Biochemist: The target is LSm3, a U6 snRNA-associated Sm-like protein from the yeast Hanseniaspora, and the sequence shown may be one domain of it. Its kind sits in ring-shaped assemblies that bind RNA.
Target, LSm3: MSNNHTLDKKKNDLVPLDTLRLNLDMPVTVKLRDCRELRGTLQAFDNHCNLVLSDCVETVFKINDETDKIEILESNESEMLVVRGDNVLLLTT
Binder, the starting nanobody: QVQLQESGGGLVQAGGSLRLSCAASGSTISDYHATWYRQAPGKQREWVATMSDEGSPFYASSVEGRFTLSRDNAKNTVYLQMNSLKPEDTAVYYCNLWDKKASYWGQGTQVTVSS

Folding the sequences together gives this model.
Amino acid sequence: MSNNHTLDKKKNDLVPLDTLRLNLDMPVTVKLRDCRELRGTLQAFDNHCNLVLSDCVETVFKINDETDKIEILESNESEMLVVRGDNVLLLTT
Amino acid sequence: QVQLQESGGGLVQAGGSLRLSCAASGSTISDYHATWYRQAPGKQREWVATMSDEGSPFYASSVEGRFTLSRDNAKNTVYLQMNSLKPEDTAVYYCNLWDKKASYWGQGTQVTVSS
């Protein structure tokens, strides 16, 4: 095995489920594929990285075609949300 | 008008089993996520389990491995099978059907687990 391994030393080598497990019951930010961002508490996840979040704020963004600036289109609050794993681009804490 | 009726609660000895039902009328249950919460006297309401509208189940760590969600679309009912019950599972259990626009609650069913 060539060493790029750096895999041994980089976050990319973590199983995504291990990252989710470390953040149970903690605030997370989830960026979705369709210009949406969720902020909430990670209540649960499954082996497909589907998520259950509580006390969520969903922010919908758009890019203004004339200025190329990111603008908030709407913001919604929810007591609970279910998030499909295939829609998740990034999870940060 | 969406209405939910929980049933299946009762008194059971520790180690026993109960199956809770949440029967819906006025809507199709698979259009919603279904959540079970429970509340013991003097405590805050606790999330127990959620079935997504697509049928994926999620469980709180305190019940995982002991409780199982299922759904019967023909009966428009969500079930919570509770096995290996412990005294700390004693609570009123509430069914909640919800999506981004609406949230509906049942009246609750009492589960009491004796030593």
How does the starting design sit on the target?

Structural biologist: Mostly on strands. Numbering each chain sequentially as shown, the binder's F58, in CDR2, lies against the target's A44, F45, D46, N50 and V52. Framework W47 covers Q43, A44 and M80. W98 in CDR3 rests on M80, L81 and V82, and H33 in CDR1 also meets V82. Two salt bridges sit among these: binder E54 with target R84, and binder K100 with target E58. K100 also has a like charge nearby, the target's R36.

Biochemist: And what do these claims rest on?

Structural biologist: On computation alone: models generated the interfaces, and a scoring model predicted the effects on binding. Nothing here is measured.

Biochemist: The first step is K100D, in CDR3. What does reversing that charge do?

Structural biologist: Predicted affinity stays about level, so K100 is kept. The lysine pairs with the target's E58 but sits close to R36, while the aspartate makes no steady contact. Perhaps losing an attraction and losing a repulsion roughly cancel.

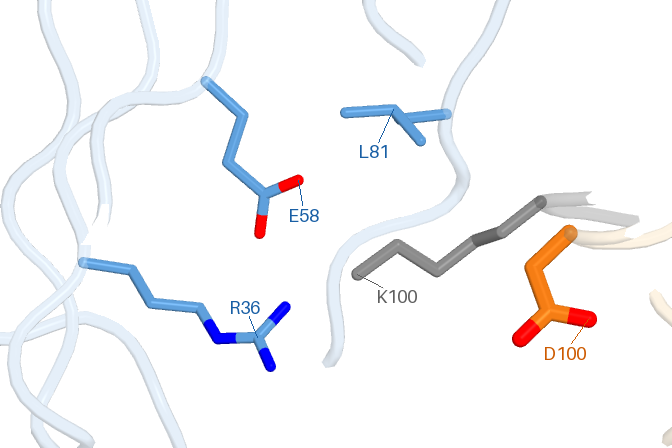
K100D, with the old side chain in gray, the new one in orange and the target's R36, E58 and L81 in blue. Each close-up shows one of several predicted models, with close polar atoms joined by dashes; the text counts only contacts that most of the models share.

Biochemist: Next is W98D, also in CDR3, where a large aromatic gives way to a small acid.

Structural biologist: Predicted affinity falls, and W98 stays. The tryptophan covers M80, L81 and V82, whereas the aspartate only grazes S78, E79 and M80. W47, S52 and W105 of the binder pick up new contacts, but these don't appear to compensate. A charged side chain is probably a poor match for such a greasy patch.

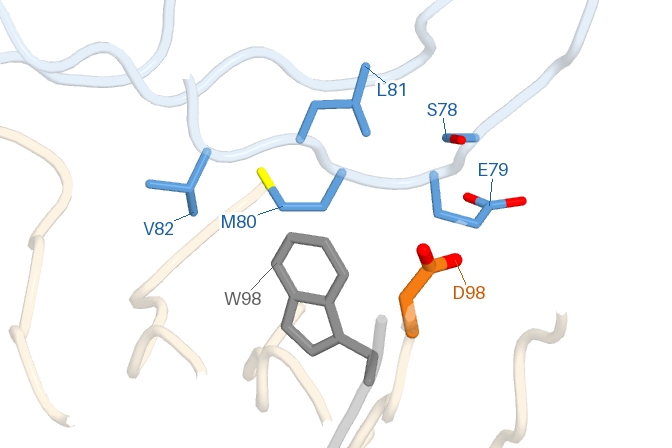
W98D, shown with the target's S78, E79, M80, L81 and V82.

Biochemist: In CDR1, the change is H33F. Histidine and phenylalanine are both aromatic, so how does it fare?

Structural biologist: There is a large fall in predicted affinity, and H33 stays. The histidine rests against the target's V82. With phenylalanine, the modelled interface is too uncertain to read, so the contacts can't say why the swap is costly.

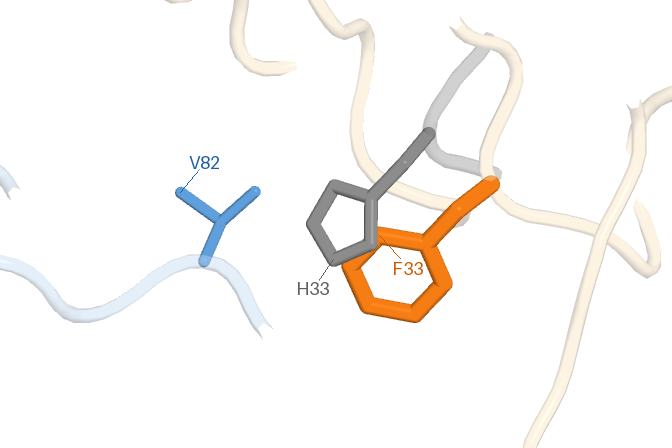
H33F, shown with the target's V82.

Biochemist: Then A102V, a slightly larger greasy side chain in CDR3.

Structural biologist: Predicted affinity rises, and V102 is carried forward into the best design so far. Neither the alanine nor the valine has a steady contact with the target, so the interface doesn't explain the gain. Any benefit would have to be indirect, and the contacts don't show one.

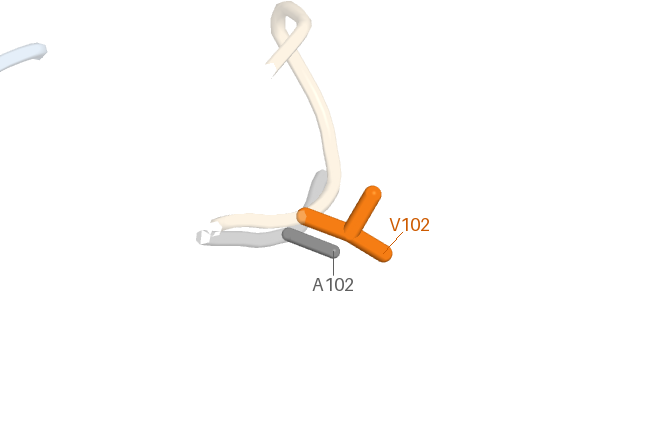
A102V, with no target residue close enough to be drawn.

Biochemist: With V102 in place, T35D puts an acid in CDR1. What follows?

Structural biologist: Predicted affinity drops sharply, so T35 remains. The threonine makes only slight contact with the target's M80. The aspartate forms a salt bridge with the target's K31, but in a different pose, so the original interface isn't kept. A negative charge probably fits badly beside M80, and the new ion pair doesn't rescue the prediction.

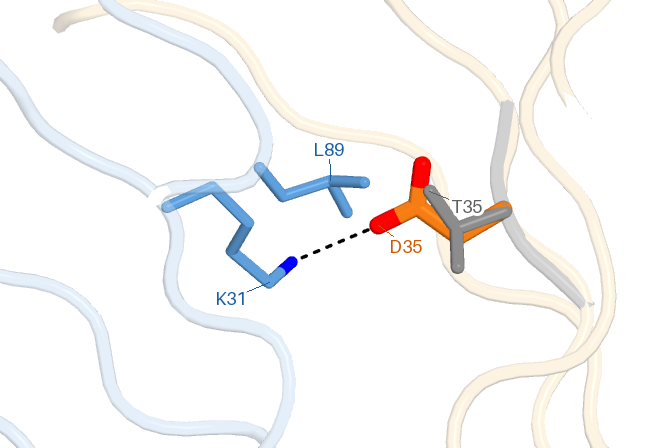
T35D, with the old binder laid onto the new pose and the target's K31 and L89 drawn.

Biochemist: F58W replaces one CDR2 aromatic with a bigger one.

Structural biologist: That brings a steep predicted loss, and F58 stays. The phenylalanine touches five target residues: A44, F45, D46, N50 and V52. The tryptophan variant has no reliably modelled placement. Its extra bulk may be more than this site can take.

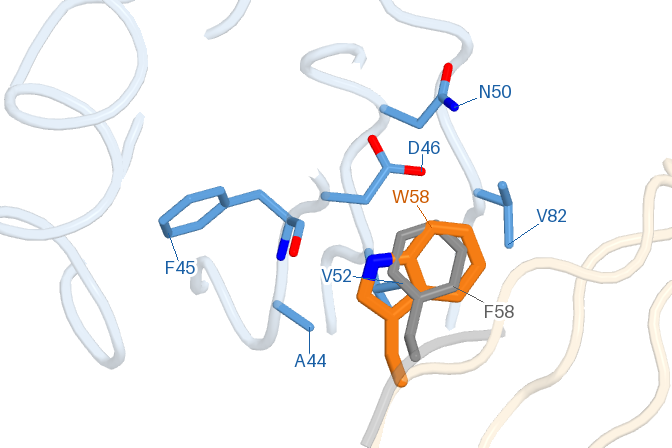
F58W, shown with the target's A44, F45, D46, N50, V52 and V82.

Biochemist: S52Y also adds bulk in CDR2, this time in place of a very small residue.

Structural biologist: Predicted affinity falls a long way, and S52 is retained. The serine just reaches the target's V82. Tyrosine is far larger, and the model can't settle on a trustworthy interface with it, which would be consistent with too little room.

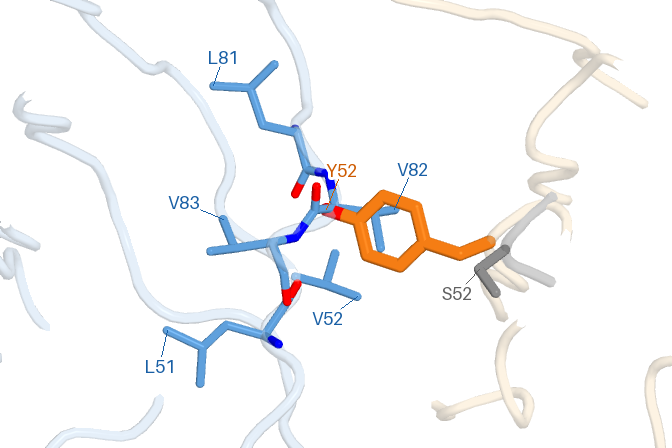
S52Y, with the variant laid onto the earlier design's pose and the target's L51, V52, L81, V82 and V83 drawn.

Biochemist: Back at CDR1, T35I offers a greasy side chain rather than a charged one.

Structural biologist: Again the predicted affinity is far lower, and T35 stays. Isoleucine might seem suited to nearby M80, yet its interface can't be modelled with confidence. Since an acid and a greasy residue both fail here, charge alone can't be the explanation. The contacts leave the reason open.

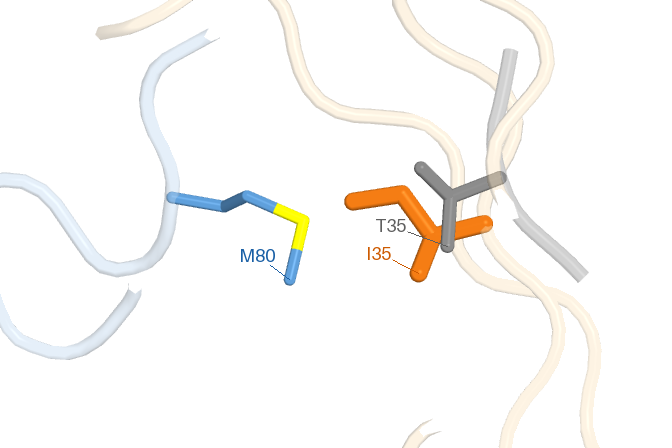
T35I, shown with the target's M80.

Biochemist: T50I makes a similar swap at the start of CDR2.

Structural biologist: Here predicted affinity rises, so I50 joins V102 in the best design so far. The threonine only brushes the target's M80 and V82, while the isoleucine settles against V52. Elsewhere, W47 gains a hydrogen bond to Q43 but loses its contact with M80, K100 now also touches L81, and the binder's R45 gives up a salt bridge with E79. A greasy side chain against a valine is a plausible source of the gain, though the other shifts may contribute.

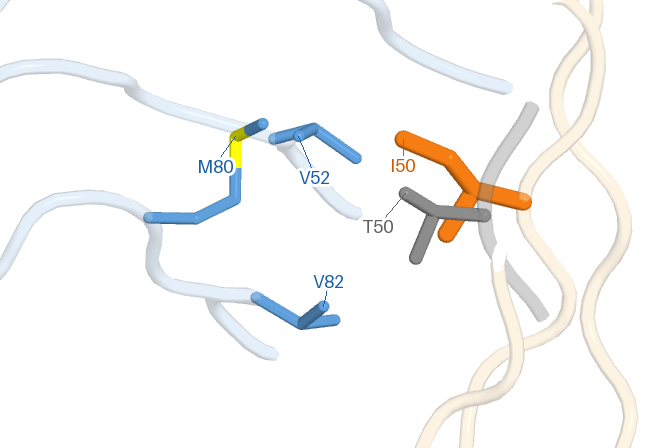
T50I, shown with the target's V52, M80 and V82.

Biochemist: S52G shrinks the CDR2 serine to almost nothing. Does that matter?

Structural biologist: Predicted affinity plunges, and S52 stays. The puzzle is that serine and glycine both make the same faint contact with the target's V82. The listed contacts therefore don't account for the drop.

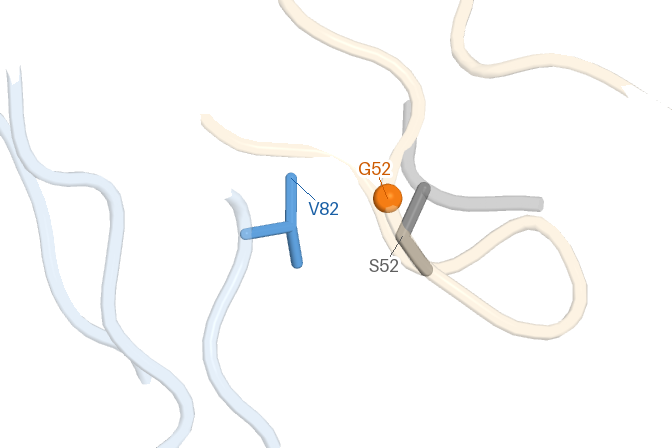
S52G, shown with the target's V82.

Biochemist: F58Y keeps the ring and adds a hydroxyl.

Structural biologist: Predicted affinity falls, though less severely than with F58W, and F58 is kept. The tyrosine still covers A44, F45, D46 and V52, and it gains a hydrogen bond to the target's D46, but contact with N50 goes. The added polarity may cost more in this mostly greasy setting than the hydrogen bond returns.

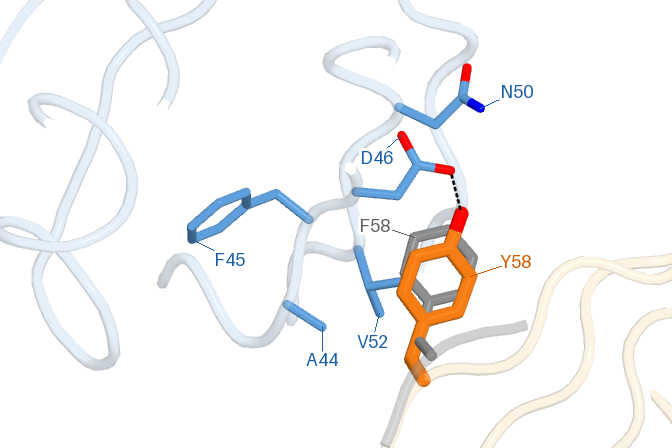
F58Y, shown with the target's A44, F45, D46, N50 and V52.

Biochemist: W98I stays greasy but gives up the aromatic rings in CDR3.

Structural biologist: The result is a much lower predicted affinity, so W98 remains. The isoleucine keeps M80 but not L81 or V82. W47 regains M80 and loses its hydrogen bond to Q43, while S52 leans more firmly on V82. The smaller side chain probably covers too little of the patch.

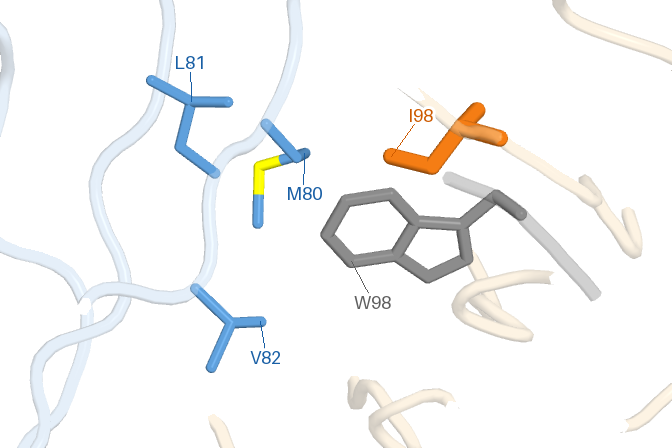
W98I, shown with the target's M80, L81 and V82.

Biochemist: F58D puts an acid at the centre of the CDR2 contact.

Structural biologist: Predicted affinity collapses, and F58 stays. No dependable interface is modelled for the variant. An aspartate would replace a greasy ring with a negative charge, close to where the target has its own acid, D46, so both lost burial and repulsion are plausible.

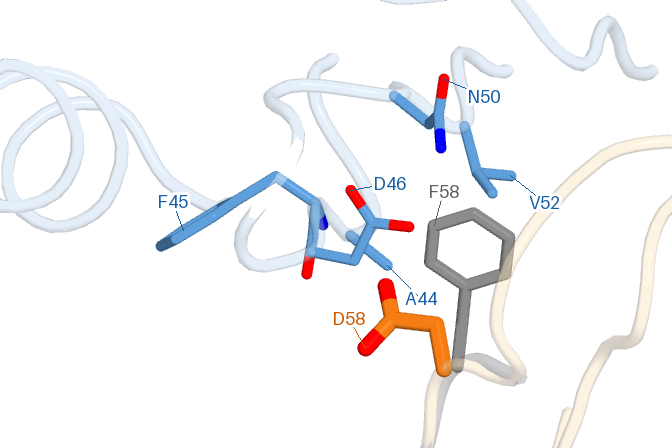
F58D, with the variant laid onto the earlier design's pose and the target's A44, F45, D46, N50 and V52 drawn.

Biochemist: E54W trades the CDR2 acid for a large aromatic.

Structural biologist: There is no real change in predicted affinity, so E54 is kept. The glutamate's salt bridge with the target's R84 disappears, but the tryptophan lies against N50, V82 and R84. W47 also regains M80, and F58 reaches V82. Broader contact may roughly offset the lost ion pair.

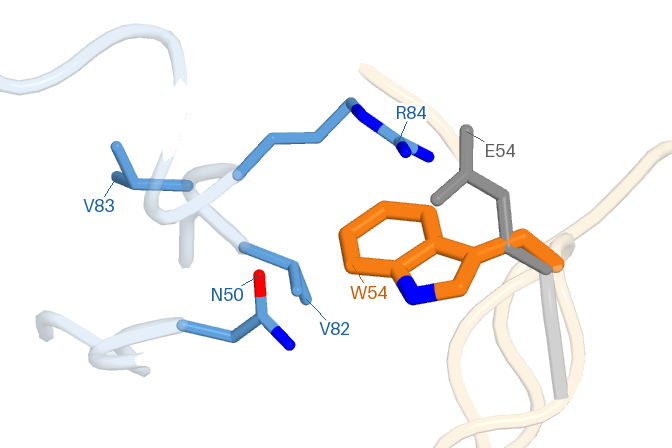
E54W, shown with the target's N50, V82, V83 and R84.

Biochemist: W98S leaves only a small polar side chain at that CDR3 position.

Structural biologist: Predicted affinity holds roughly steady, and W98 stays. The serine scarcely meets M80, but the whole pose shifts. H33 now touches L81 and hydrogen-bonds to the backbone of V82, while the binder's Y37 rests on E79. Those new contacts may make up for the missing tryptophan, so this isn't a simple test of one side chain in a fixed interface.

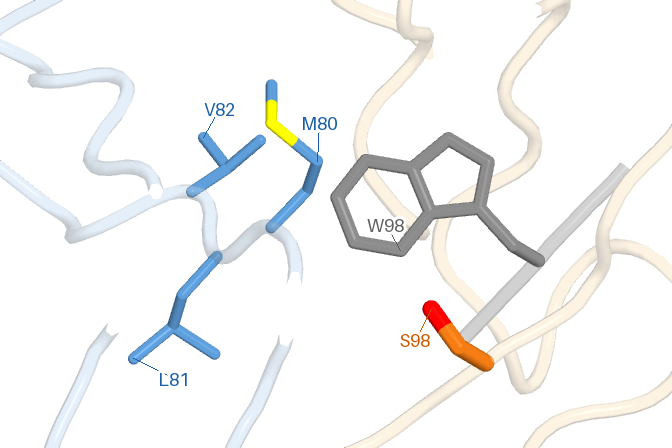
W98S, shown with the target's M80, L81 and V82.

Biochemist: And F58L, greasy but not aromatic?

Structural biologist: Predicted affinity is far lower, and F58 stays. The model gives no interface firm enough to interpret. Leucine is greasy too, so greasiness alone seems insufficient here, and the flat aromatic ring probably matters.

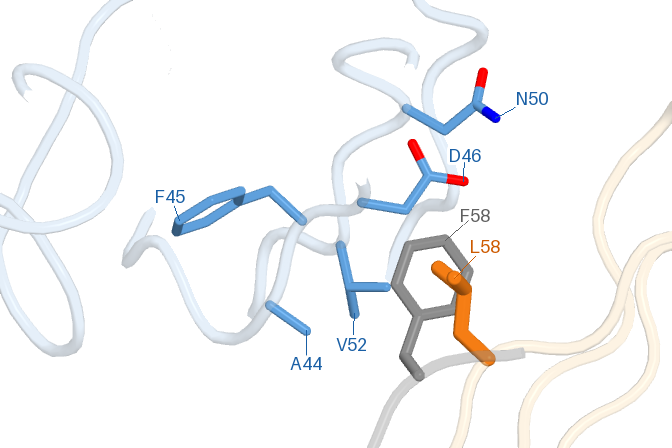
F58L, shown with the target's A44, F45, D46, N50 and V52.

Biochemist: Which design comes out on top overall?

Structural biologist: The one carrying A102V and T50I. Its predicted affinity is far above the starting design's, although its modelled interface is only moderately confident.
Final design: QVQLQESGGGLVQAGGSLRLSCAASGSTISDYHATWYRQAPGKQREWVAIMSDEGSPFYASSVEGRFTLSRDNAKNTVYLQMNSLKPEDTAVYYCNLWDKKVSYWGQGTQVTVSS

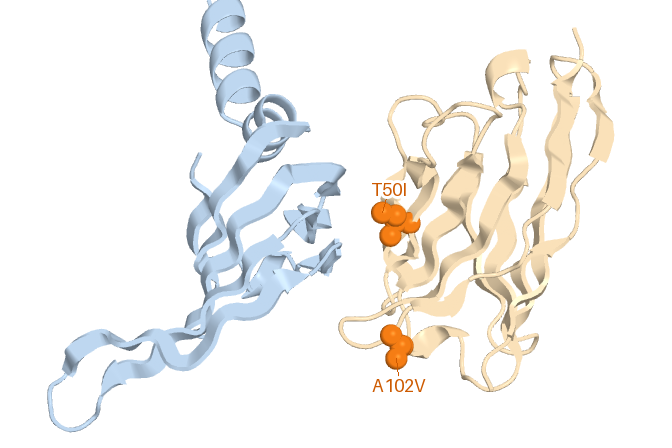
The whole final complex, with the target in pale blue, the binder in pale orange and the side chains that differ from the start as orange spheres.

Biochemist: So what does this target want from a binder?

Structural biologist: The predictions favor a greasy, aromatic centre with small, well-fitted residues around it. At 58, keep phenylalanine: tryptophan, tyrosine, leucine and aspartate are all predicted to weaken binding. At 50, isoleucine against the target's V52 is favored over threonine. Keep serine at 52, threonine at 35 and histidine at 33, since every replacement tried there is predicted to be much worse, even where the contacts don't say why.

Biochemist: And where is there more freedom?

Structural biologist: At 54, a salt bridge to R84 or a broad aromatic contact scores alike, and at 100 the lysine's charge seems dispensable. Position 98 needs care: tryptophan suits the M80, L81 and V82 patch, and aspartate and isoleucine look poor, yet serine holds level through a shifted pose. W47 looks important from its contacts but is never varied. Valine at 102 is favored for reasons the interface doesn't reveal. Above all, avoid putting an acid against the greasy strands, or assuming that one new polar contact will repay a lost fit.